Interviewer: What surface does this nanobody cover on its target, an endodeoxyribonuclease from Bacillota?

The target: MKITIPGTLPTMNEIIDVCKKHWAKYYDMKTINTYVVKFAAKNLPHMKRINLTIHWYCKDKRQDKDNIMAGTKFILDGLKEAGVIENDGWKQIGDINNRFYVDKENPRIEVEVEEIA

The starting nanobody: QVQLVESGGGLVQAGGSLRLSCAASRYISGNYVMAWFRRAPGKEREFVAAIWWNGDLTYYADSVKGRFTISRDHAKNTVSLQMNSLRPEDTAVYYCAIIKRIAFLVLDEYYDYWGQGTRVTVSA

The predicted pose of the binder on its target:
């Protein structure tokens, strides 16, 4: 099953930048980015245990991949808040696979969610 | 390079309604969000509501949820804010804005384009 998150999620550098300015602003950033993922996942069923494959369609190659992958936190939080998974611990999350692409005109994140035993 | 023009502000009694509009001077390509902010006298500018470029997703501040409705007319390149059940604390200058870096949606310092604002006064 697959969901599409439009645009981008916060990178590690963006999270750090916001944290340096104001703790309350980080809370706002977390809340809205979790909400965006939750909305994208609204039609997914509950799954006991899942593998993820995250396809990152980036505007360009200027951000390092590890910096981009910080957005995984919001993906997991959003899947939990949407009721797709009960928690985001080892019992619910199997493998997390990452793929990276450039799409200047349509940056987005495509998340494949596969239920496993 | 994009100009945003708000309209529809005015004076209204508590419990009343107003509809704000925001027109963009040109088509904006790509992924973006149009949002409303407001600034009450003596306070910092605060997020009110937002709508994504495709119109499928909306987001509201808790203080206006259930009372305000954001909508867009993509063909007319406009965004509207229907404000119902208005309260004196809704008195503010309301600003339309556009952000491309959506991760920062509620953080006004990251917005790319701003309107001049339209004043809303809600009397008791």
């Amino acid at each position: 099953m697959k969901i599409t998150i439009p645009g981008t999620l916060p990178t590690m550098n963006e999270i750090i930048d916001v944290c340096k300015k104001h703790w309350a602003k980080y809370y706002d950033m977390k809340t809205i980015n979790t909400y965006v993922v939750k909305f994208a996942a609204k039609n997914l069923p509950h799954m006991k245990r899942i593998n993820l494959t995250i396809h990152w369609y980036c505007k360009d190659k200027r951000q390092d991949k590890d910096n981009i992958m910080a957005g995984t936190k919001f993906i997991l939080d959003g899947l939990k808040e949407a009721g797709v998974i009960e928690n985001d611990g080892w019992k619910q999350i199997g493998d997390i696979n990452n793929r990276f692409y450039v799409d200047k005109e349509n940056p987005r994140i495509e998340v494949e969610v596969e239920e496993i035993a | 390079q994009v100009q945003l023009v708000e309209s529809g502000g005015g004076l209204v009694q508590a419990g009343g309604s107003l509809r704000l509009s925001c027109a963009a001077s040109r088509y904006i390509s790509g992924n973006y969000v149009m949002a409303w902010f407001r600034r009450a006298p003596g306070k910092e500018r605060e997020f009110v509501a937002a709508i994504w470029w495709n119109g499928d997703l909306t987001y509201y501040a808790d203080s206006v949820k259930g009372r305000f409705t954001i909508s867009r007319d993509h063909a007319k390149n406009t965004v509207s804010l229907q404000m119902n059940s208005l309260r004196p604390e809704d008195t503010a200058v309301y600003y339309c804005a556009i952000i491309k870096r959506i991760a920062f949606l509620v953080l006004d310092e990251y917005y790319d384009y701003w309107g001049q604002g339209t004043r809303v006064t809600v009397s008791a």

Designer: Mostly a helical face, with a charged stretch from E14 to D28 and a more hydrophobic one around I32, Y35, V36 and F39, plus strand and loop residues near P6 and P107. The binder's CDR3 covers the charged part and CDR2 much of the hydrophobic part. Numbering is sequential along each chain, without an antibody scheme. All structures and binding changes here are predicted, not measured.

Interviewer: Is the N31M, Y59D, Y110W variant worse at binding than the start?

Designer: Yes, it's predicted to be far worse, so the start remains the running best. Originally, binder N31 hydrogen-bonds to the backbone of target P107, Y59 rests against target I32 and Y35, and Y110 hydrogen-bonds to target D17 and K21. The variant can't be placed reliably, so its contacts are unknown, and no single substitution can be blamed.

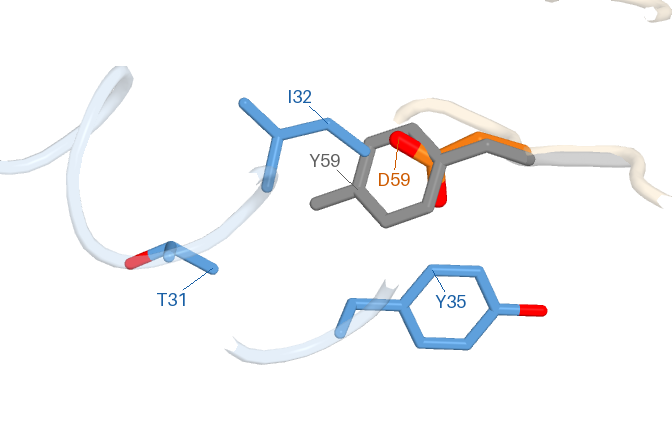
Y59D, with the variant laid onto the earlier pose, showing the old side chain in gray, the new in orange, and target T31, I32 and Y35 in blue. Here and below, any dashes link polar atoms that lie close in one sampled model; the discussion ignores those that don't recur across predictions.

Interviewer: Is F104Y a gain-of-affinity substitution?

Designer: Yes, predicted affinity improves, and it's carried forward. Phenylalanine touches target E14, V18 and M29. Tyrosine trades M29 for D17, to which it hydrogen-bonds. That may help, but the cause is uncertain because other contacts shift too: binder W53 gains target G7, while salt bridges to target E14 and K21 disappear.

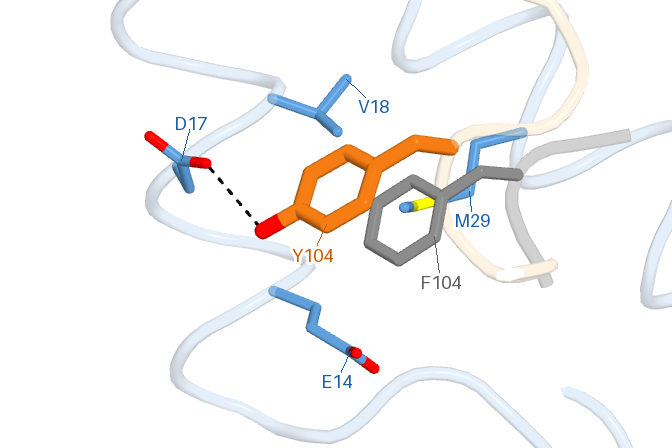
F104Y beside target E14, D17, V18 and M29.

Interviewer: Is this a worse binder after L107I than the running best?

Designer: No, it's expected to bind about the same, so leucine stays. Both isomers touch target H22 and K25, and isoleucine adds V18 without evident benefit.

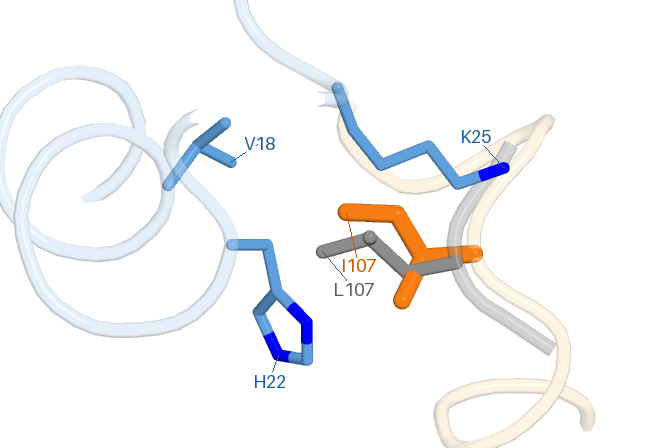
L107I beside target V18, H22 and K25.

Interviewer: Tell me if A103W, Y104W and V106E together compromise binding.

Designer: Yes, predicted binding is severely compromised, and they're dropped. The binder sits differently. Its residue 103 leaves target E14 and reaches D28 and M29, 104 loses the hydrogen bond to target D17, and 106 swaps packing against target K25, D28 and I32 for a K25 salt bridge. Two adjacent tryptophans may be too bulky for the original fit.

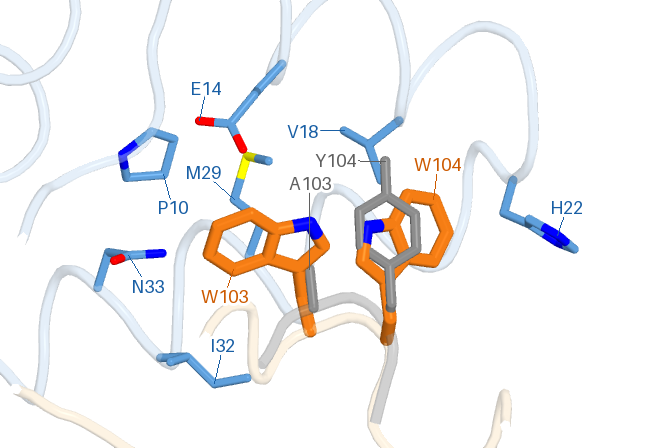
A103W and Y104W, with the old binder laid onto the new pose, near target P10, E14, V18, H22 and M29.

Interviewer: If the A103K variant were made, would it lose grip on the target?

Designer: Yes, its grip is predicted to loosen, so alanine stays. Alanine nestles against target P10 and E14. Lysine keeps both, adding an E14 salt bridge and hydrogen bonds to target T8 and N33. However, binder W53 loses target P6 and G7, and binder L57 loses target V36. Accommodating the long side chain may cost CDR2 its fit.

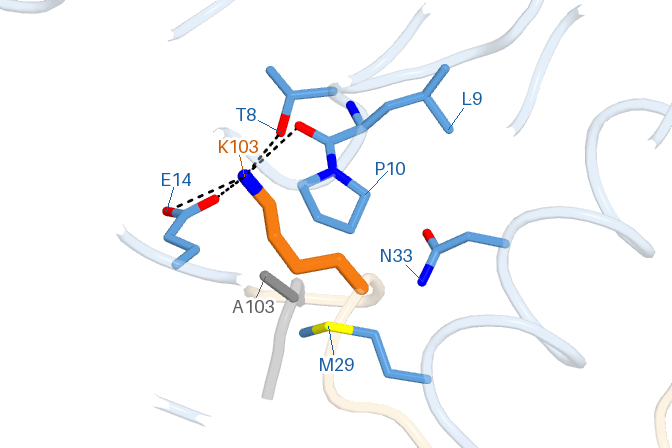
A103K among target T8, L9, P10, E14 and N33.

Interviewer: Is the G55V variant worse at binding than the running best?

Designer: Yes, it's computed to be worse and is set aside. Glycine has no consistent contact, whereas valine reaches target P6. Binder W53 loses P6 and G7, so valine may simply displace a useful neighbour.

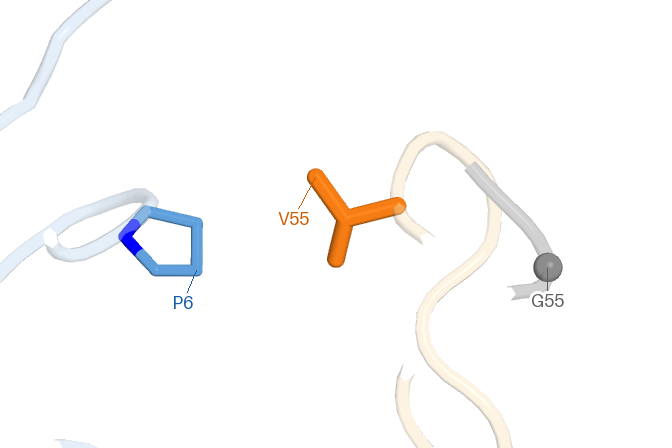
G55V near target P6, with the old binder laid onto the new pose.

Interviewer: Is Y104L a gain-of-affinity substitution?

Designer: No, predicted affinity is essentially unchanged, so tyrosine stays. Leucine keeps target E14 but gives up D17 and V18, while binder R101 regains its salt bridge to E14. The hydrogen bond from tyrosine therefore looks dispensable.

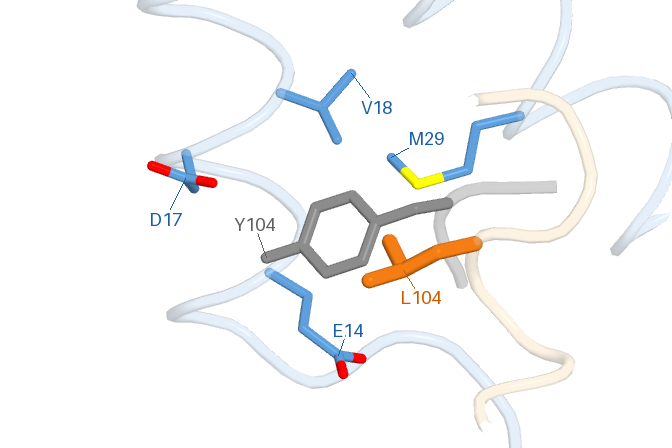
Y104L beside target E14, D17, V18 and M29.

Interviewer: Is the nanobody a worse binder after Y59R?

Designer: Yes, it's predicted to bind far worse, and tyrosine is kept. Tyrosine lies against target I32 and Y35, but arginine holds only I32. This patch probably prefers a broad aromatic ring to a flexible, charged chain.

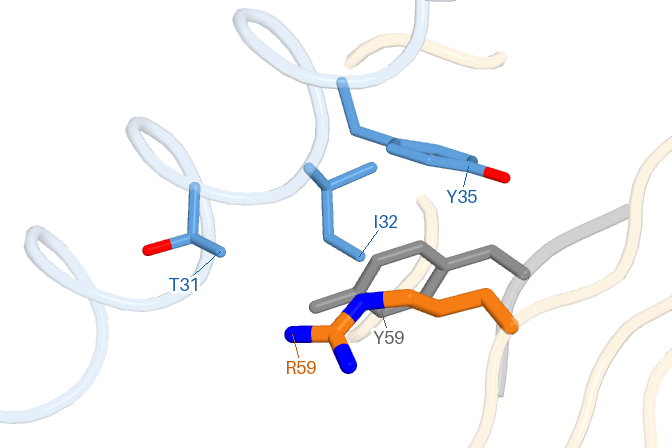
Y59R beside target T31, I32 and Y35.

Interviewer: Tell me if Y104V compromises binding.

Designer: Yes, modelled binding weakens, so it isn't kept. Valine retains target E14 and loses D17 and V18, just as leucine does, so the contacts don't explain their difference. Perhaps valine's shorter, beta-branched shape fills the site less well.

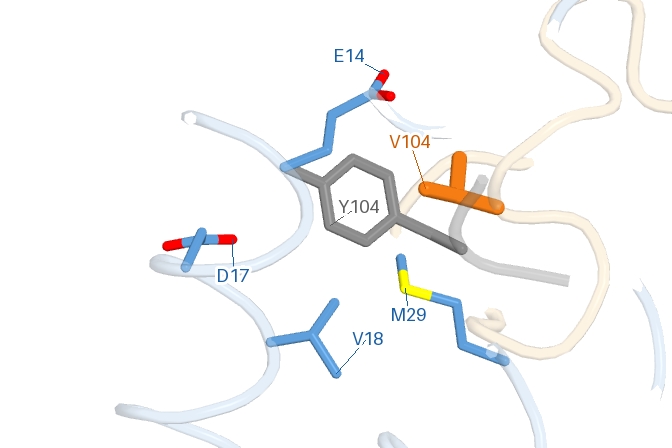
Y104V beside target E14, D17, V18 and M29.

Interviewer: If the L105P variant were made, would it lose grip?

Designer: Yes, its grip is expected to loosen greatly, so leucine remains. Both residues touch target I32, but binder Y104 loses its hydrogen bond to target D17, and binder A103 leaves target E14. Proline restricts the backbone and lacks an amide hydrogen, so it may distort CDR3.

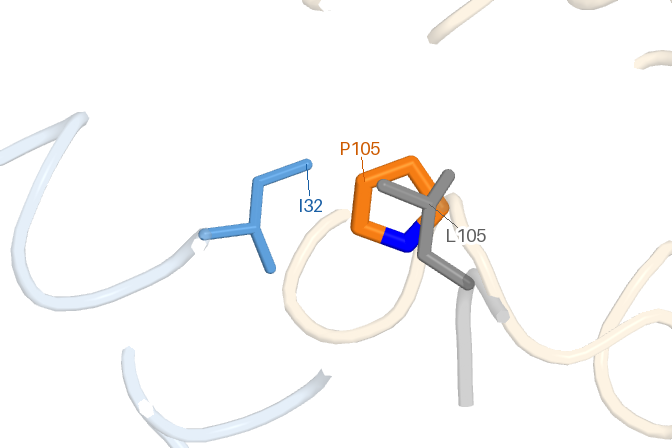
L105P beside target I32.

Interviewer: Is the Y104H variant worse at binding than the running best?

Designer: Yes, far worse in the prediction, and it's discarded. Histidine hydrogen-bonds to target E14 but lacks tyrosine's contacts with D17 and V18. Since leucine is tolerated, I infer that the site needs enough suitably shaped nonpolar surface, which this small polar ring doesn't supply.

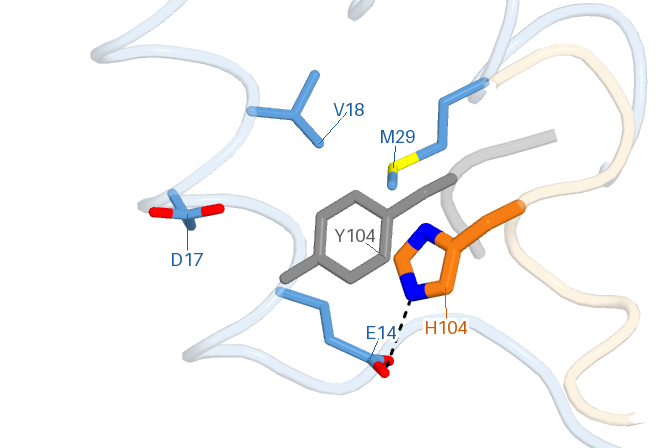
Y104H beside target E14, D17, V18 and M29.

Interviewer: Do T58P, A103I and V106I together bring a gain in affinity?

Designer: No, they sharply reduce predicted affinity, and none is kept. Binder residue 58 goes from grazing target Y35 to a backbone hydrogen bond with it, and 103 adds target M29. But 106 loses target I32 and its backbone hydrogen bond to K25, and binder Y110 loses its bond to target D17. Crowding or proline's rigidity could be responsible; the effects can't be separated.

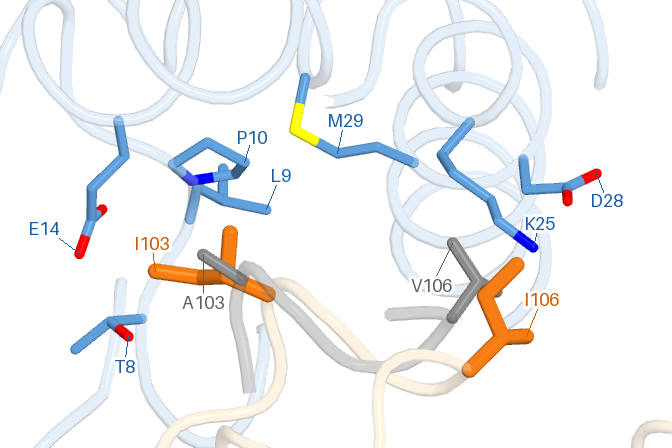
A103I and V106I near target P10, E14, K25, D28 and M29.

Interviewer: Is this a worse binder after Y59W, I102T and L107I?

Designer: No, it's predicted to bind better and becomes the running best. Tryptophan keeps target I32 and Y35 and extends to T31. At 102, isoleucine has no lasting contact, whereas threonine hydrogen-bonds to target N33 and the backbone of T8. Residue 107 still touches target H22 and K25. Since L107I alone is neutral, the larger ring, the new hydroxyl or both probably account for the gain.

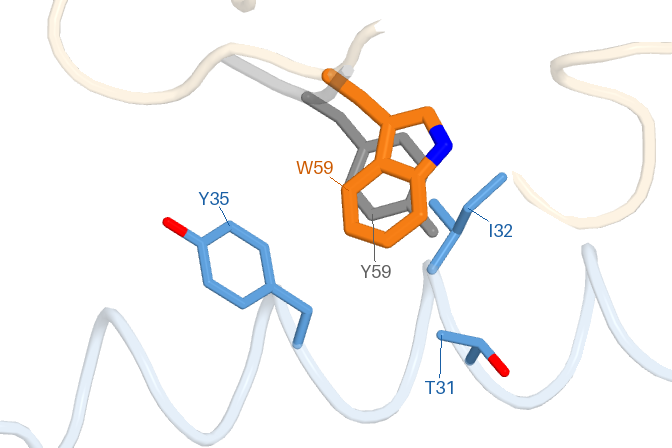
Y59W beside target T31, I32 and Y35.

Interviewer: Tell me if G55V compromises binding in this background.

Designer: It doesn't; it strengthens predicted binding and is carried forward. Valine again reaches target P6, which glycine doesn't hold, but now no contacts are lost, and binder E109 gains a hydrogen bond to target H22. Binder W53 has already let go of target G7, so valine may have less to disturb.

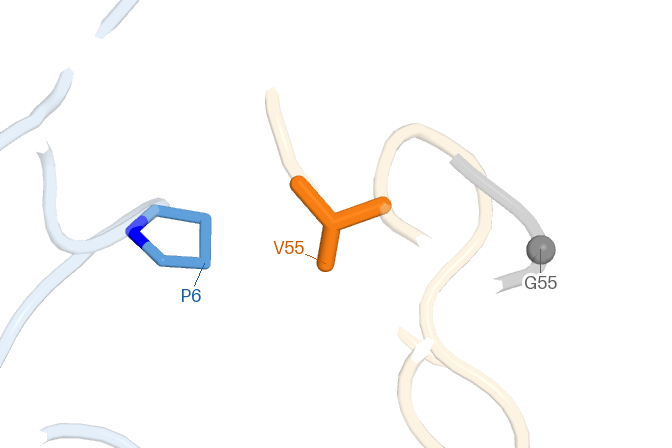
G55V beside target P6, with the old binder laid onto the new pose.

Interviewer: If the V106Y variant were made, would it lose grip?

Designer: Yes, its computed grip loosens greatly, so valine stays. Valine sits against target K25 and D28, while tyrosine keeps only D28. The ring is plausibly too large for that spot on the helix.

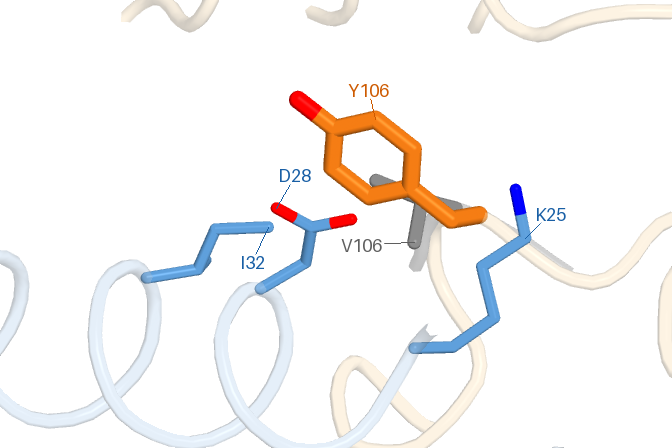
V106Y beside target K25, D28 and I32.

Interviewer: Which design is best overall?

Designer: The one carrying G55V, Y59W, I102T, F104Y and L107I. It's predicted to bind far better than the start, with a confidently modelled interface.

Its sequence: QVQLVESGGGLVQAGGSLRLSCAASRYISGNYVMAWFRRAPGKEREFVAAIWWNVDLTWYADSVKGRFTISRDHAKNTVSLQMNSLRPEDTAVYYCAIIKRTAYLVIDEYYDYWGQGTRVTVSA

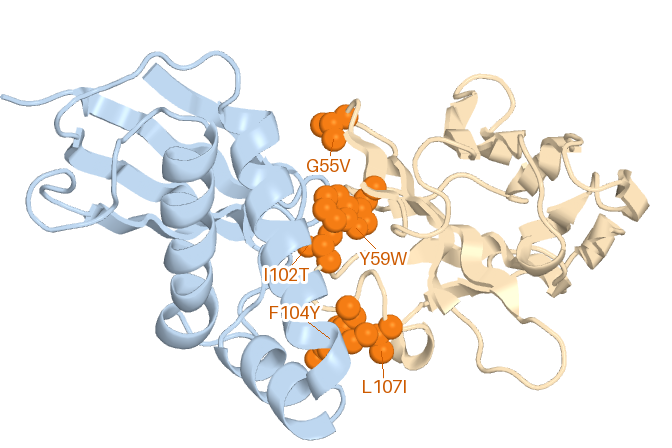
The final complex, with the target pale blue, the binder pale orange and side chains that differ from the start as orange spheres.

Interviewer: What does this target want from a binder?

Designer: The predictions favor an aromatic residue at binder position 59 over target I32 and Y35, with binder W52, L57 and L105 covering the surrounding hydrophobic surface. In CDR3, they favor tyrosine or leucine at 104 beside target E14, small alanine at 103, compact valine at 106, and leucine or isoleucine at 107. Binder N31, T102 and Y110 supply hydrogen bonds, although none is tested alone. Valine at 55 helps only in the later background.

They disfavor arginine at 59, lysine at 103, valine or histidine at 104, proline at 105 and tyrosine at 106. On this surface, an added salt bridge or hydrogen bond seems a poor trade when it disturbs the neighbouring packing.